User: The starting design is an 88-residue minibinder against CdiI from Pseudomonas aeruginosa.

Target: MPERVGLSGWAWRSSSPVAVISRSLDEMVGICGDFELSEDGLDEFHFAVYRYVGKYFLLLRYFNYPGEGDVFMHDGEFDSEALFGFLSGIGLSESDVSWMLREGNG

Starting design: MNVRKLMKERGFDASPVSDRLFDLLNDFAEGLGDPADIKAELNKMSLEDLFALRDFFKNAAAKEPGTDSAALPFMAIIVKLVIIDKLN

The two are predicted to dock like this:
């Protein structure tokens, strides 16, 4: 199922948040393990990167931004079926998603 | 969500924000559209205006708890990602 990989696997391509996970950082650690620390030149964040079905998924939580946990995908790769399969594979469900991108018309 | 109305209520100078960008942000709040289109419009803005816009969304997210405001932190993050790209 989803395979935990390092940040270098993310390949730092253009990406955007695609979903909000309504779980605290402590709850996420209990579900899918410890998060790593990094920064992007402006802000610091906790993160974990996964590879699943040929796509990368970034779980990310910026310090000092309000809100909950984020899922990022590379721009142009959003696929709701892949997203839900990823979430299920790491121990989450649709009920943990408080907001997400919608596939068009669908 | 009506981002133009929110800016007006909060006294934020929305003049740098194009009509297309407002439409894209309003759609995004409903989960619609492609975030890459938002980034393309943001890239037309100055760094000064982008920092102001990022701060507006960060502050708005802190004051608008609830499910309808879940996209506001993401708007701040998308603006920040564009800032980072412009700085590099």
């Amino acid at each position: 199922m989803p395979e935990r990989v390092g940040l270098s696997g993310w390949a730092w391509r253009s990406s955007s948040p695609v979903a909000v996970i309504s779980r605290s950082l402590d709850e996420m650690v209990g579900i899918c393990g410890d998060f790593e620390l990094s920064e992007d030149g402006l802000d610091e964040f906790h993160f974990a990167v996964y590879r699943y079905v040929g796509k990368y998924f970034l779980l990310l939580r910026y310090f000092n931004y309000p809100g909950e946990g984020d899922v990022f995908m590379h721009d142009g790769e959003f696929d709701s079926e892949a997203l839900f399969g990823f979430l299920s594979g790491i121990g989450l469900s649709e009920s943990d998603v408080s907001w997400m991108l919608r596939e068009g018309n669908g | 969500m009506n981002v133009r109305k929110l800016m007006k209520e909060r006294g934020f100078d929305a003049s740098p924000v194009s009509d297309r960008l407002f439409d894209l942000l309003n759609d995004f709040a409903e989960g619609l559209g492609d975030p890459a289109d938002i980034k393309a419009e943001l890239n037309k803005m100055s760094l000064e205006d982008l920092f102001a816009l990022r701060d507006f969304f960060k502050n708005a997210a802190a004051k608008e708890p609830g499910t309808d405001s879940a996209a506001l932190p993401f708007m701040a993050i998308i603006v920040k990602l564009v800032i980072i790209d412009k700085l590099n």

How does it sit on the target?

Model: The structures and outcomes here are all computed by a model, so they are plausible but have not been measured.

The binder's fifth helix supplies most of the interface. Its F74, I77 and I78 cover a largely nonpolar strand surface that includes target P17, V20, Y62 and F72. Further along, binder K80 forms salt bridges with target D40 and D43, while binder I83 and I84 rest against target L42. Binder F28, in helix 2, meets target W99 and L101, and the backbone just after it hydrogen-bonds to target W99 and R102. From helix 3, binder K39 reaches target S15, S16 and D75.

User: In helix 5, binder A76 touches target Y65. Would swapping the starting design for the A76V variant improve predicted binding?

Model: No, it is a predicted setback. Valine still touches target Y65, but binder I77 loses its contact with that ring. The branched side chain may crowd the tyrosine, and it generally suits a helix less well than alanine. The start remains the working design.

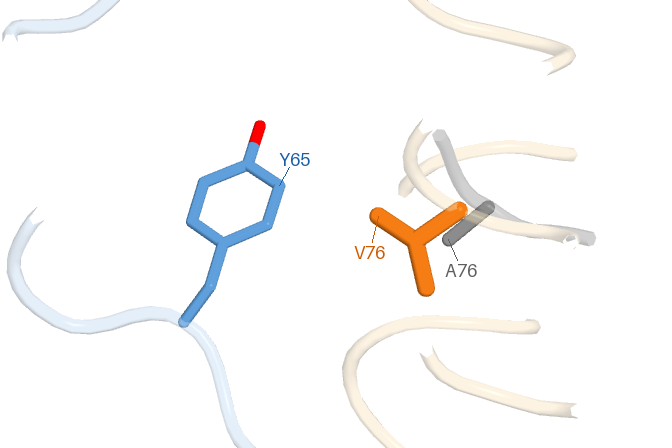
A76V beside target Y65, with the old side chain in gray, the new one in orange and the target in blue. Dashes in these pictures mark polar contacts in a single prediction; the text counts only contacts that most of the models share.

User: Binder L81, in the same helix, only grazes target S15, Y62 and F72. What is the net effect of L81S on binding?

Model: A predicted net loss. Serine makes no steady target contact, and binder K39 loses its hydrogen bond to target S16. Binder A70 and P73 also slip off the target, suggesting a shift in seating.

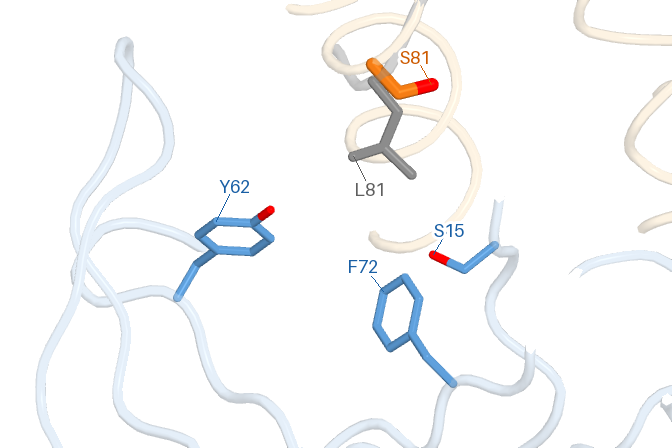
L81S with target S15, Y62 and F72.

User: Comment on whether L81Q, replacing that same lightly engaged leucine, favours or disfavours binding.

Model: It is predicted to do neither. Glutamine hydrogen-bonds to the backbone of target S15. Its reach may compensate for the missing leucine in a way that short serine cannot. The working design keeps L81.

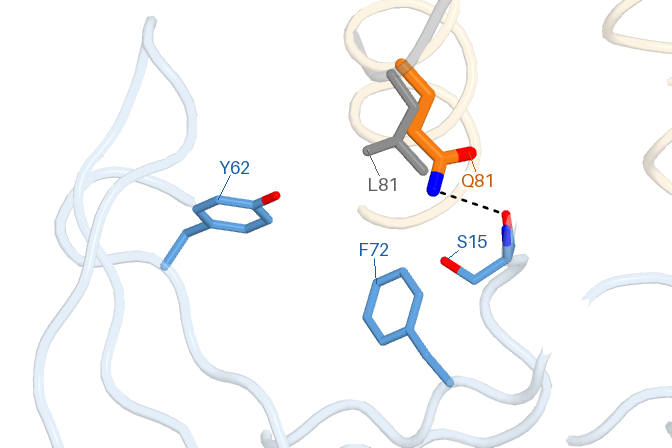
L81Q with target S15, Y62 and F72.

User: Binder A70, early in helix 5, lies against target W99. How does A70K change affinity?

Model: It probably raises it, according to the prediction. Lysine keeps the tryptophan contact and adds a salt bridge with target E68. Its hydrocarbon stem seems to suit the ring while its charged tip reaches the acid. A70K joins the working design.

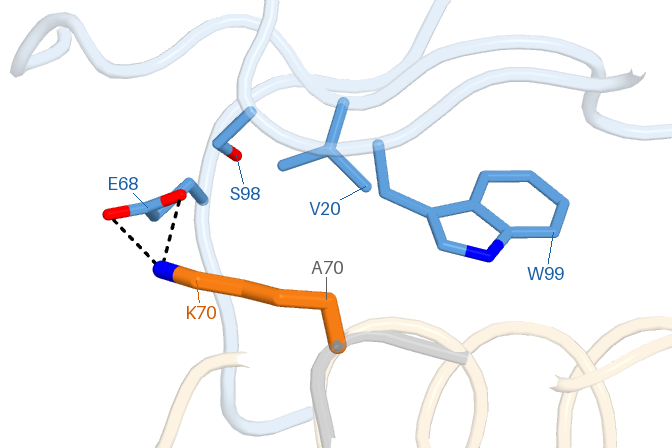
A70K with target V20, E68, S98 and W99.

User: In helix 4, binder K58 hydrogen-bonds to the backbone of target N64 and leans on target Y65. Does K58R compromise recognition?

Model: No, predicted recognition is unaffected. Arginine lies against target Y65 and P66 without the backbone bond, while binder R54 gains a hydrogen bond to target Y65. These changes may cancel out, and K58 stays.

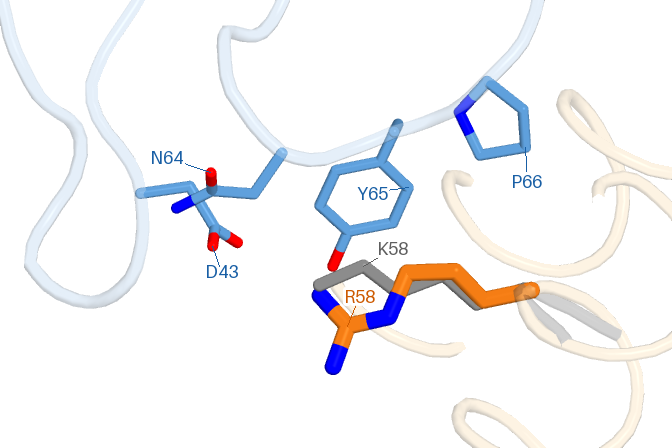
K58R with target D43, N64, Y65 and P66.

User: Binder F28 nestles against target W99 and L101. Would swapping the working design for the F28L variant improve binding?

Model: No, the model predicts a setback. Leucine reaches target W99 but not L101, and the backbone hydrogen bond from binder A29 to target W99 disappears. The larger ring probably spans both target residues and steadies the adjoining backbone.

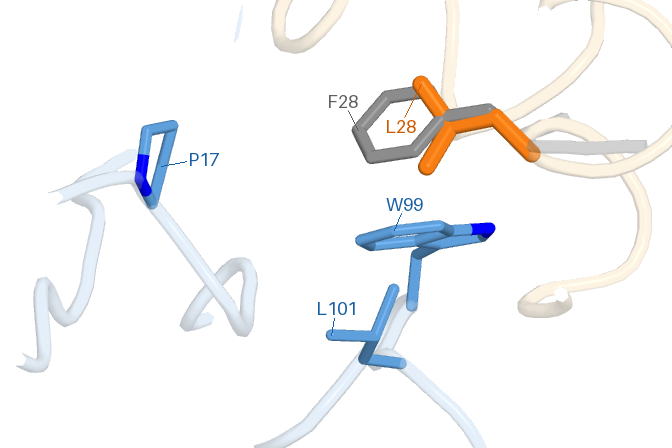
F28L with target P17, W99 and L101.

User: Binder K80 pairs with target D40 and D43, touches target L42 and hydrogen-bonds to target Y62. Binder I84 contacts target D40 and L42. What is the net effect of K80R/I84M?

Model: A net loss in predicted binding. Both new residues keep those interactions, and arginine also touches target Y65, which binder I77 now leaves. The contacts give no clear explanation, and neither mutation can be blamed individually.

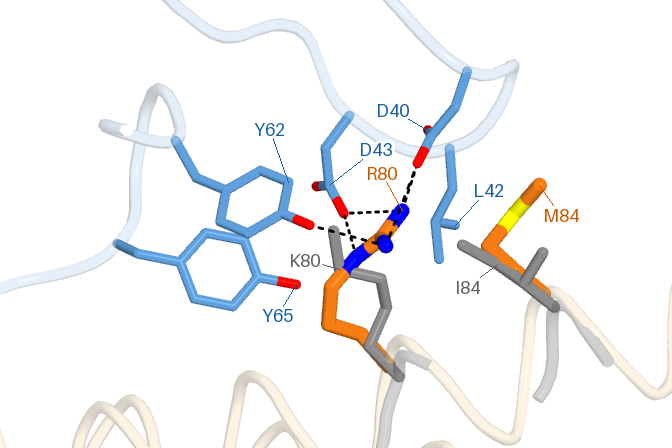
K80R/I84M with target D40, L42, D43, Y62 and Y65.

User: Binder F74 sits among target P17, A19, V20, D70 and W99, and binder A76 touches target Y65. Comment on whether F74L/A76S favours or disfavours binding.

Model: It favours binding in the prediction. Leucine retains target P17, V20 and W99, while serine hydrogen-bonds to target Y65. Leucine may fit more comfortably, and a small polar group may suit the tyrosine better than valine does, but this step cannot separate their contributions. Both mutations enter the working design.

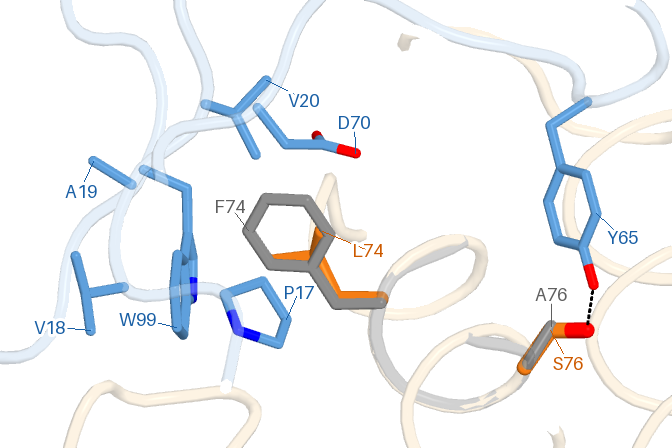
F74L/A76S with target P17, V18, A19, V20, Y65, D70 and W99.

User: Binder I77 meets the rings of target Y62, Y65 and F72. How does I77Y change affinity?

Model: It probably leaves modelled affinity unchanged. Tyrosine keeps those neighbours and hydrogen-bonds to target D70, but binder K80 loses its hydrogen bond to target Y62, perhaps an even trade. I77 stays.

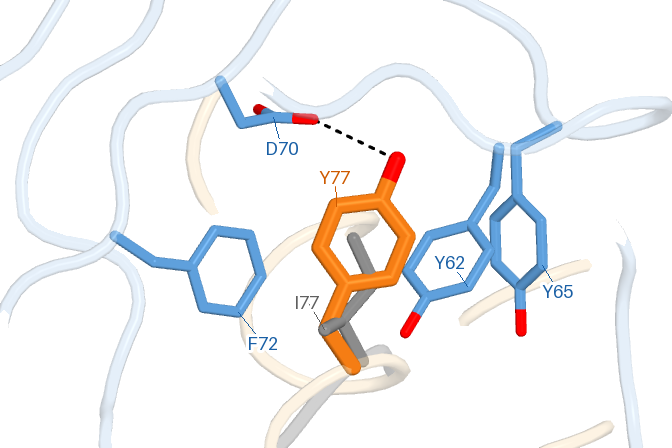
I77Y with target Y62, Y65, D70 and F72.

User: Binder P73, in helix 5, now only brushes target Y65 and P66. Does P73K compromise recognition?

Model: No, predicted recognition improves. Lysine lies along target Y65, hydrogen-bonds to the backbone of target E68 and forms a salt bridge with target D70. A positive charge likely suits this acidic patch, and removing proline may also help the helix. P73K is carried forward.

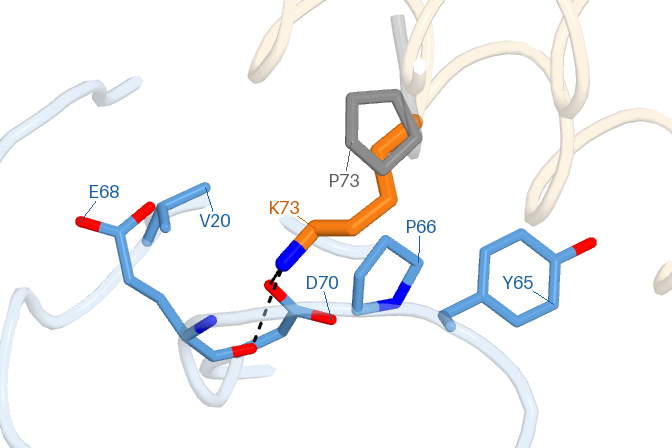
P73K with target V20, Y65, P66, E68 and D70.

User: Binder A29 hydrogen-bonds through its backbone to target W99. Would switching to the A29I variant improve binding?

Model: No, it is predicted to be a lateral change. Isoleucine keeps the same bond and adds no contact, consistent with a position that works through its backbone. The working design retains alanine.

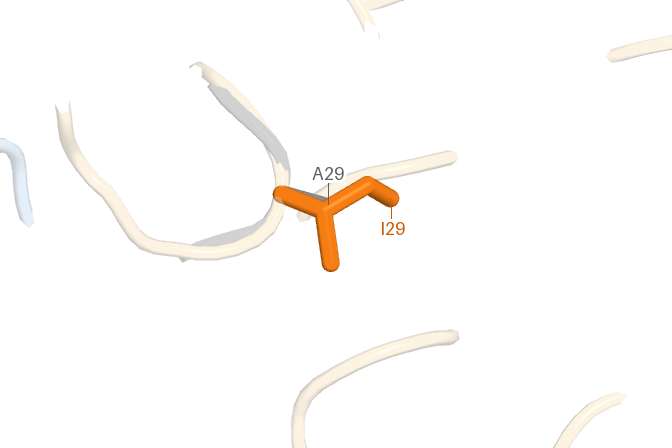
A29I, with no target residue near enough to be drawn.

User: A29M/K39L changes that alanine along with binder K39, which hydrogen-bonds to target S16 and the S15 backbone and pairs with target D75. What is the net effect?

Model: A predicted net loss in binding. Methionine only skims target W99, without the backbone bond, and leucine hardly reaches target R13 and S15. Losing the lysine's polar network is a plausible cause, though methionine may contribute too.

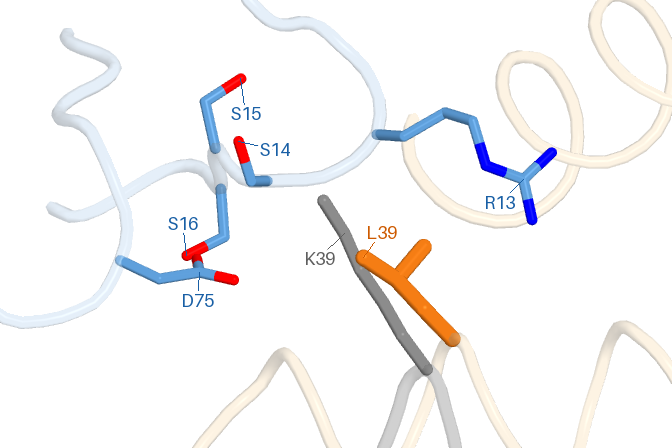
K39L with target R13, S14, S15, S16 and D75.

User: Binder K58 still contacts target Y65 and the backbone of target N64. Comment on whether K58Y favours or disfavours binding.

Model: It does neither, as modelled. Tyrosine preserves both the backbone hydrogen bond and the ring contact. Since arginine also fares similarly, this position seems to accept various long side chains, charged or not. K58 remains.

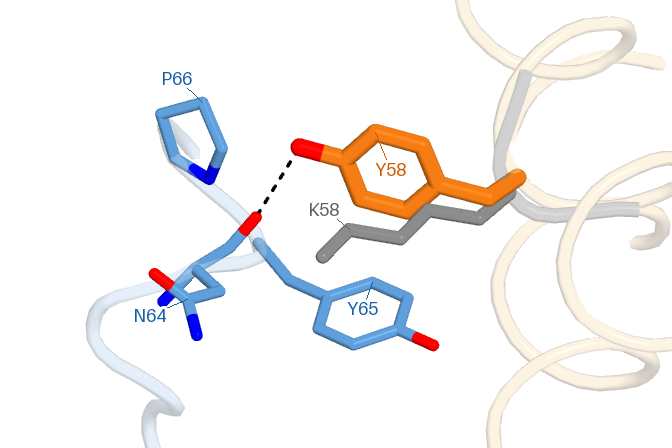
K58Y with target N64, Y65 and P66.

User: Binder F28 spans target W99 and L101, and binder A71 meets that same tryptophan from helix 5. How does F28I/A71T change affinity?

Model: It probably lowers it, and the predicted drop is large. Isoleucine scarcely reaches either target residue. Threonine stays against target W99, but binder K70 loses that contact. Given F28L, removing the phenyl ring likely matters, although the threonine's share is unknown.

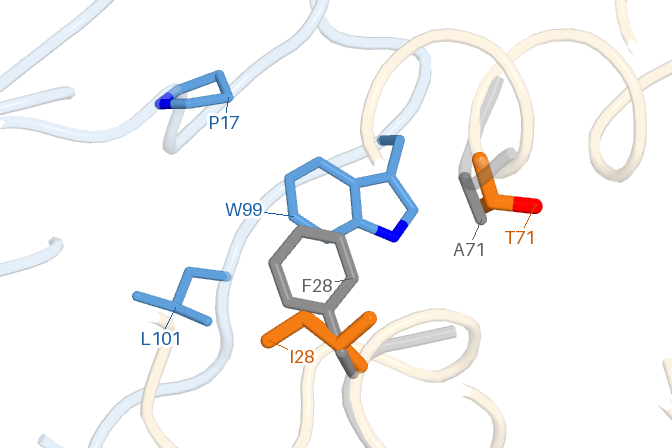
F28I/A71T with target P17, W99 and L101.

User: Binder K70 pairs with target E68 and rests on target S98 and W99. Does K70D compromise recognition?

Model: No, recognition is predicted to be unaffected. Aspartate gives up the salt bridge but hydrogen-bonds to target S98 and touches target V20 and W99. Positive charge therefore seems dispensable here if another polar interaction replaces it. The working design keeps lysine.

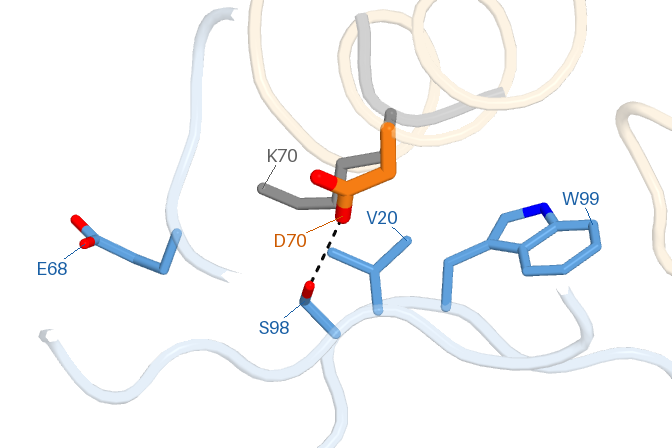
K70D with target V20, E68, S98 and W99.

User: Binder D85, late in helix 5, has no lasting contact with the target. Would the D85N variant improve binding?

Model: No, the prediction is a lateral change. Asparagine is equally unengaged, which probably explains why removing the charge matters so little. D85 stays.

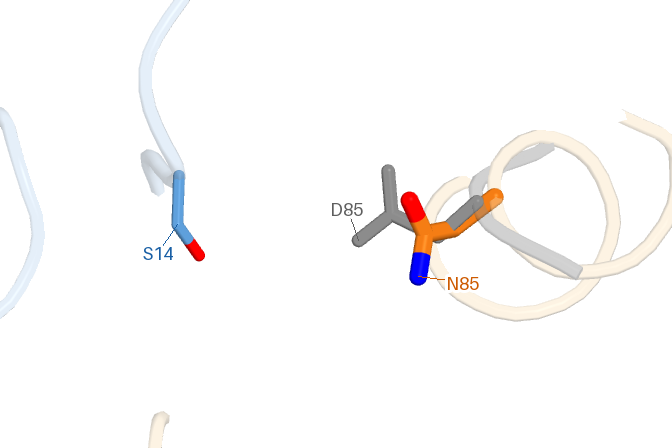
D85N with target S14.

User: Binder L74 contacts target P17, V20, D70 and W99, while binder I77 contacts target P17, Y62, Y65 and F72. What is the net effect of L74N/I77F?

Model: A net loss in computed binding. Asparagine holds only target P17. Phenylalanine keeps the isoleucine's partners and adds target D70, but binder K80 loses its hydrogen bond to target Y62 and its contact with target L42. An amide may cover the nonpolar patch poorly, or the new ring may displace the lysine; this step cannot distinguish them.

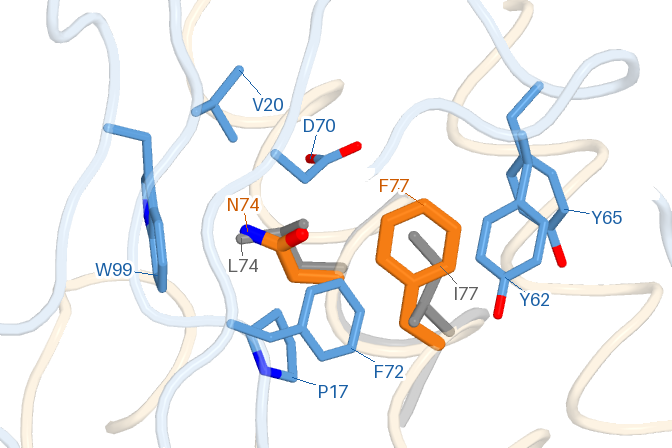
L74N/I77F with target P17, V20, Y62, Y65, D70, F72 and W99.

User: With binder L74 still among target P17, V20, D70 and W99, how does L74M change affinity?

Model: It is expected to lower it. Methionine touches the same residues, so the contacts do not explain the result. Its more flexible chain may be costlier to hold in place.

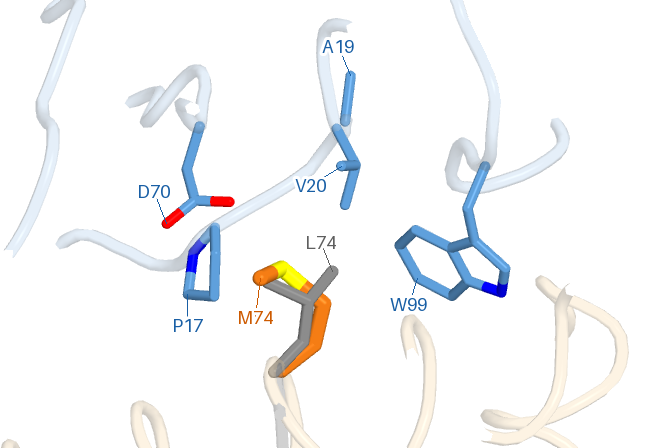
L74M with target P17, A19, V20, D70 and W99.

User: Which design comes out best overall?

Model: The one carrying A70K/P73K/F74L/A76S. It is predicted to bind far better than the start, and its interface is modelled with confidence.

Final design: MNVRKLMKERGFDASPVSDRLFDLLNDFAEGLGDPADIKAELNKMSLEDLFALRDFFKNAAAKEPGTDSKALKLMSIIVKLVIIDKLN

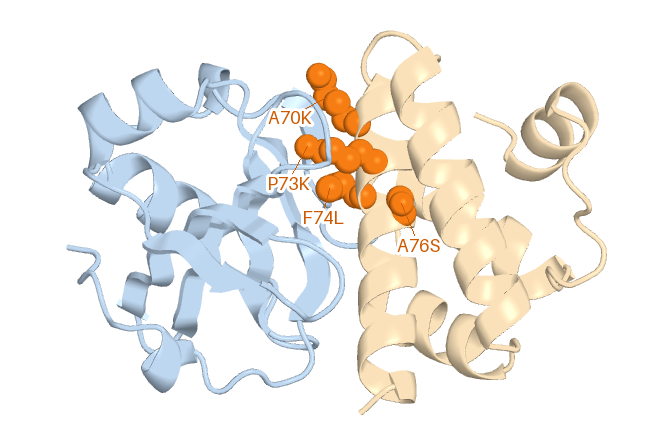
The whole final complex, with the target in pale blue, the binder in pale orange and the side chains of A70K/P73K/F74L/A76S as orange spheres.

User: What does this target want from a binder?

Model: The predictions favour a closely fitted nonpolar centre with polar partners around it. Binder L74, I77 and I78 cover the surface around target P17, V20, Y62 and F72, while an aromatic ring at binder position 28 spans target W99 and L101. Binder I83 and I84 cover target L42.

Around that centre, they favour lysines facing acids: binder K73 with target D70, binder K80 with target D40 and D43, and binder K39 with target D75. Binder position 70 accepts lysine or aspartate, each finding its own polar partner. A small serine at binder position 76 hydrogen-bonds to target Y65, though its benefit is seen only together with F74L. Binder positions 58 and 85 tolerate the replacements tried.

On the binder, the predictions argue against smaller aliphatic residues at 28, valine at 76, serine at 81 and methionine at 74. With less certainty, because the mutations come in pairs, they also discourage leucine at 39, asparagine at 74, and replacing K80 and I84 with arginine and methionine.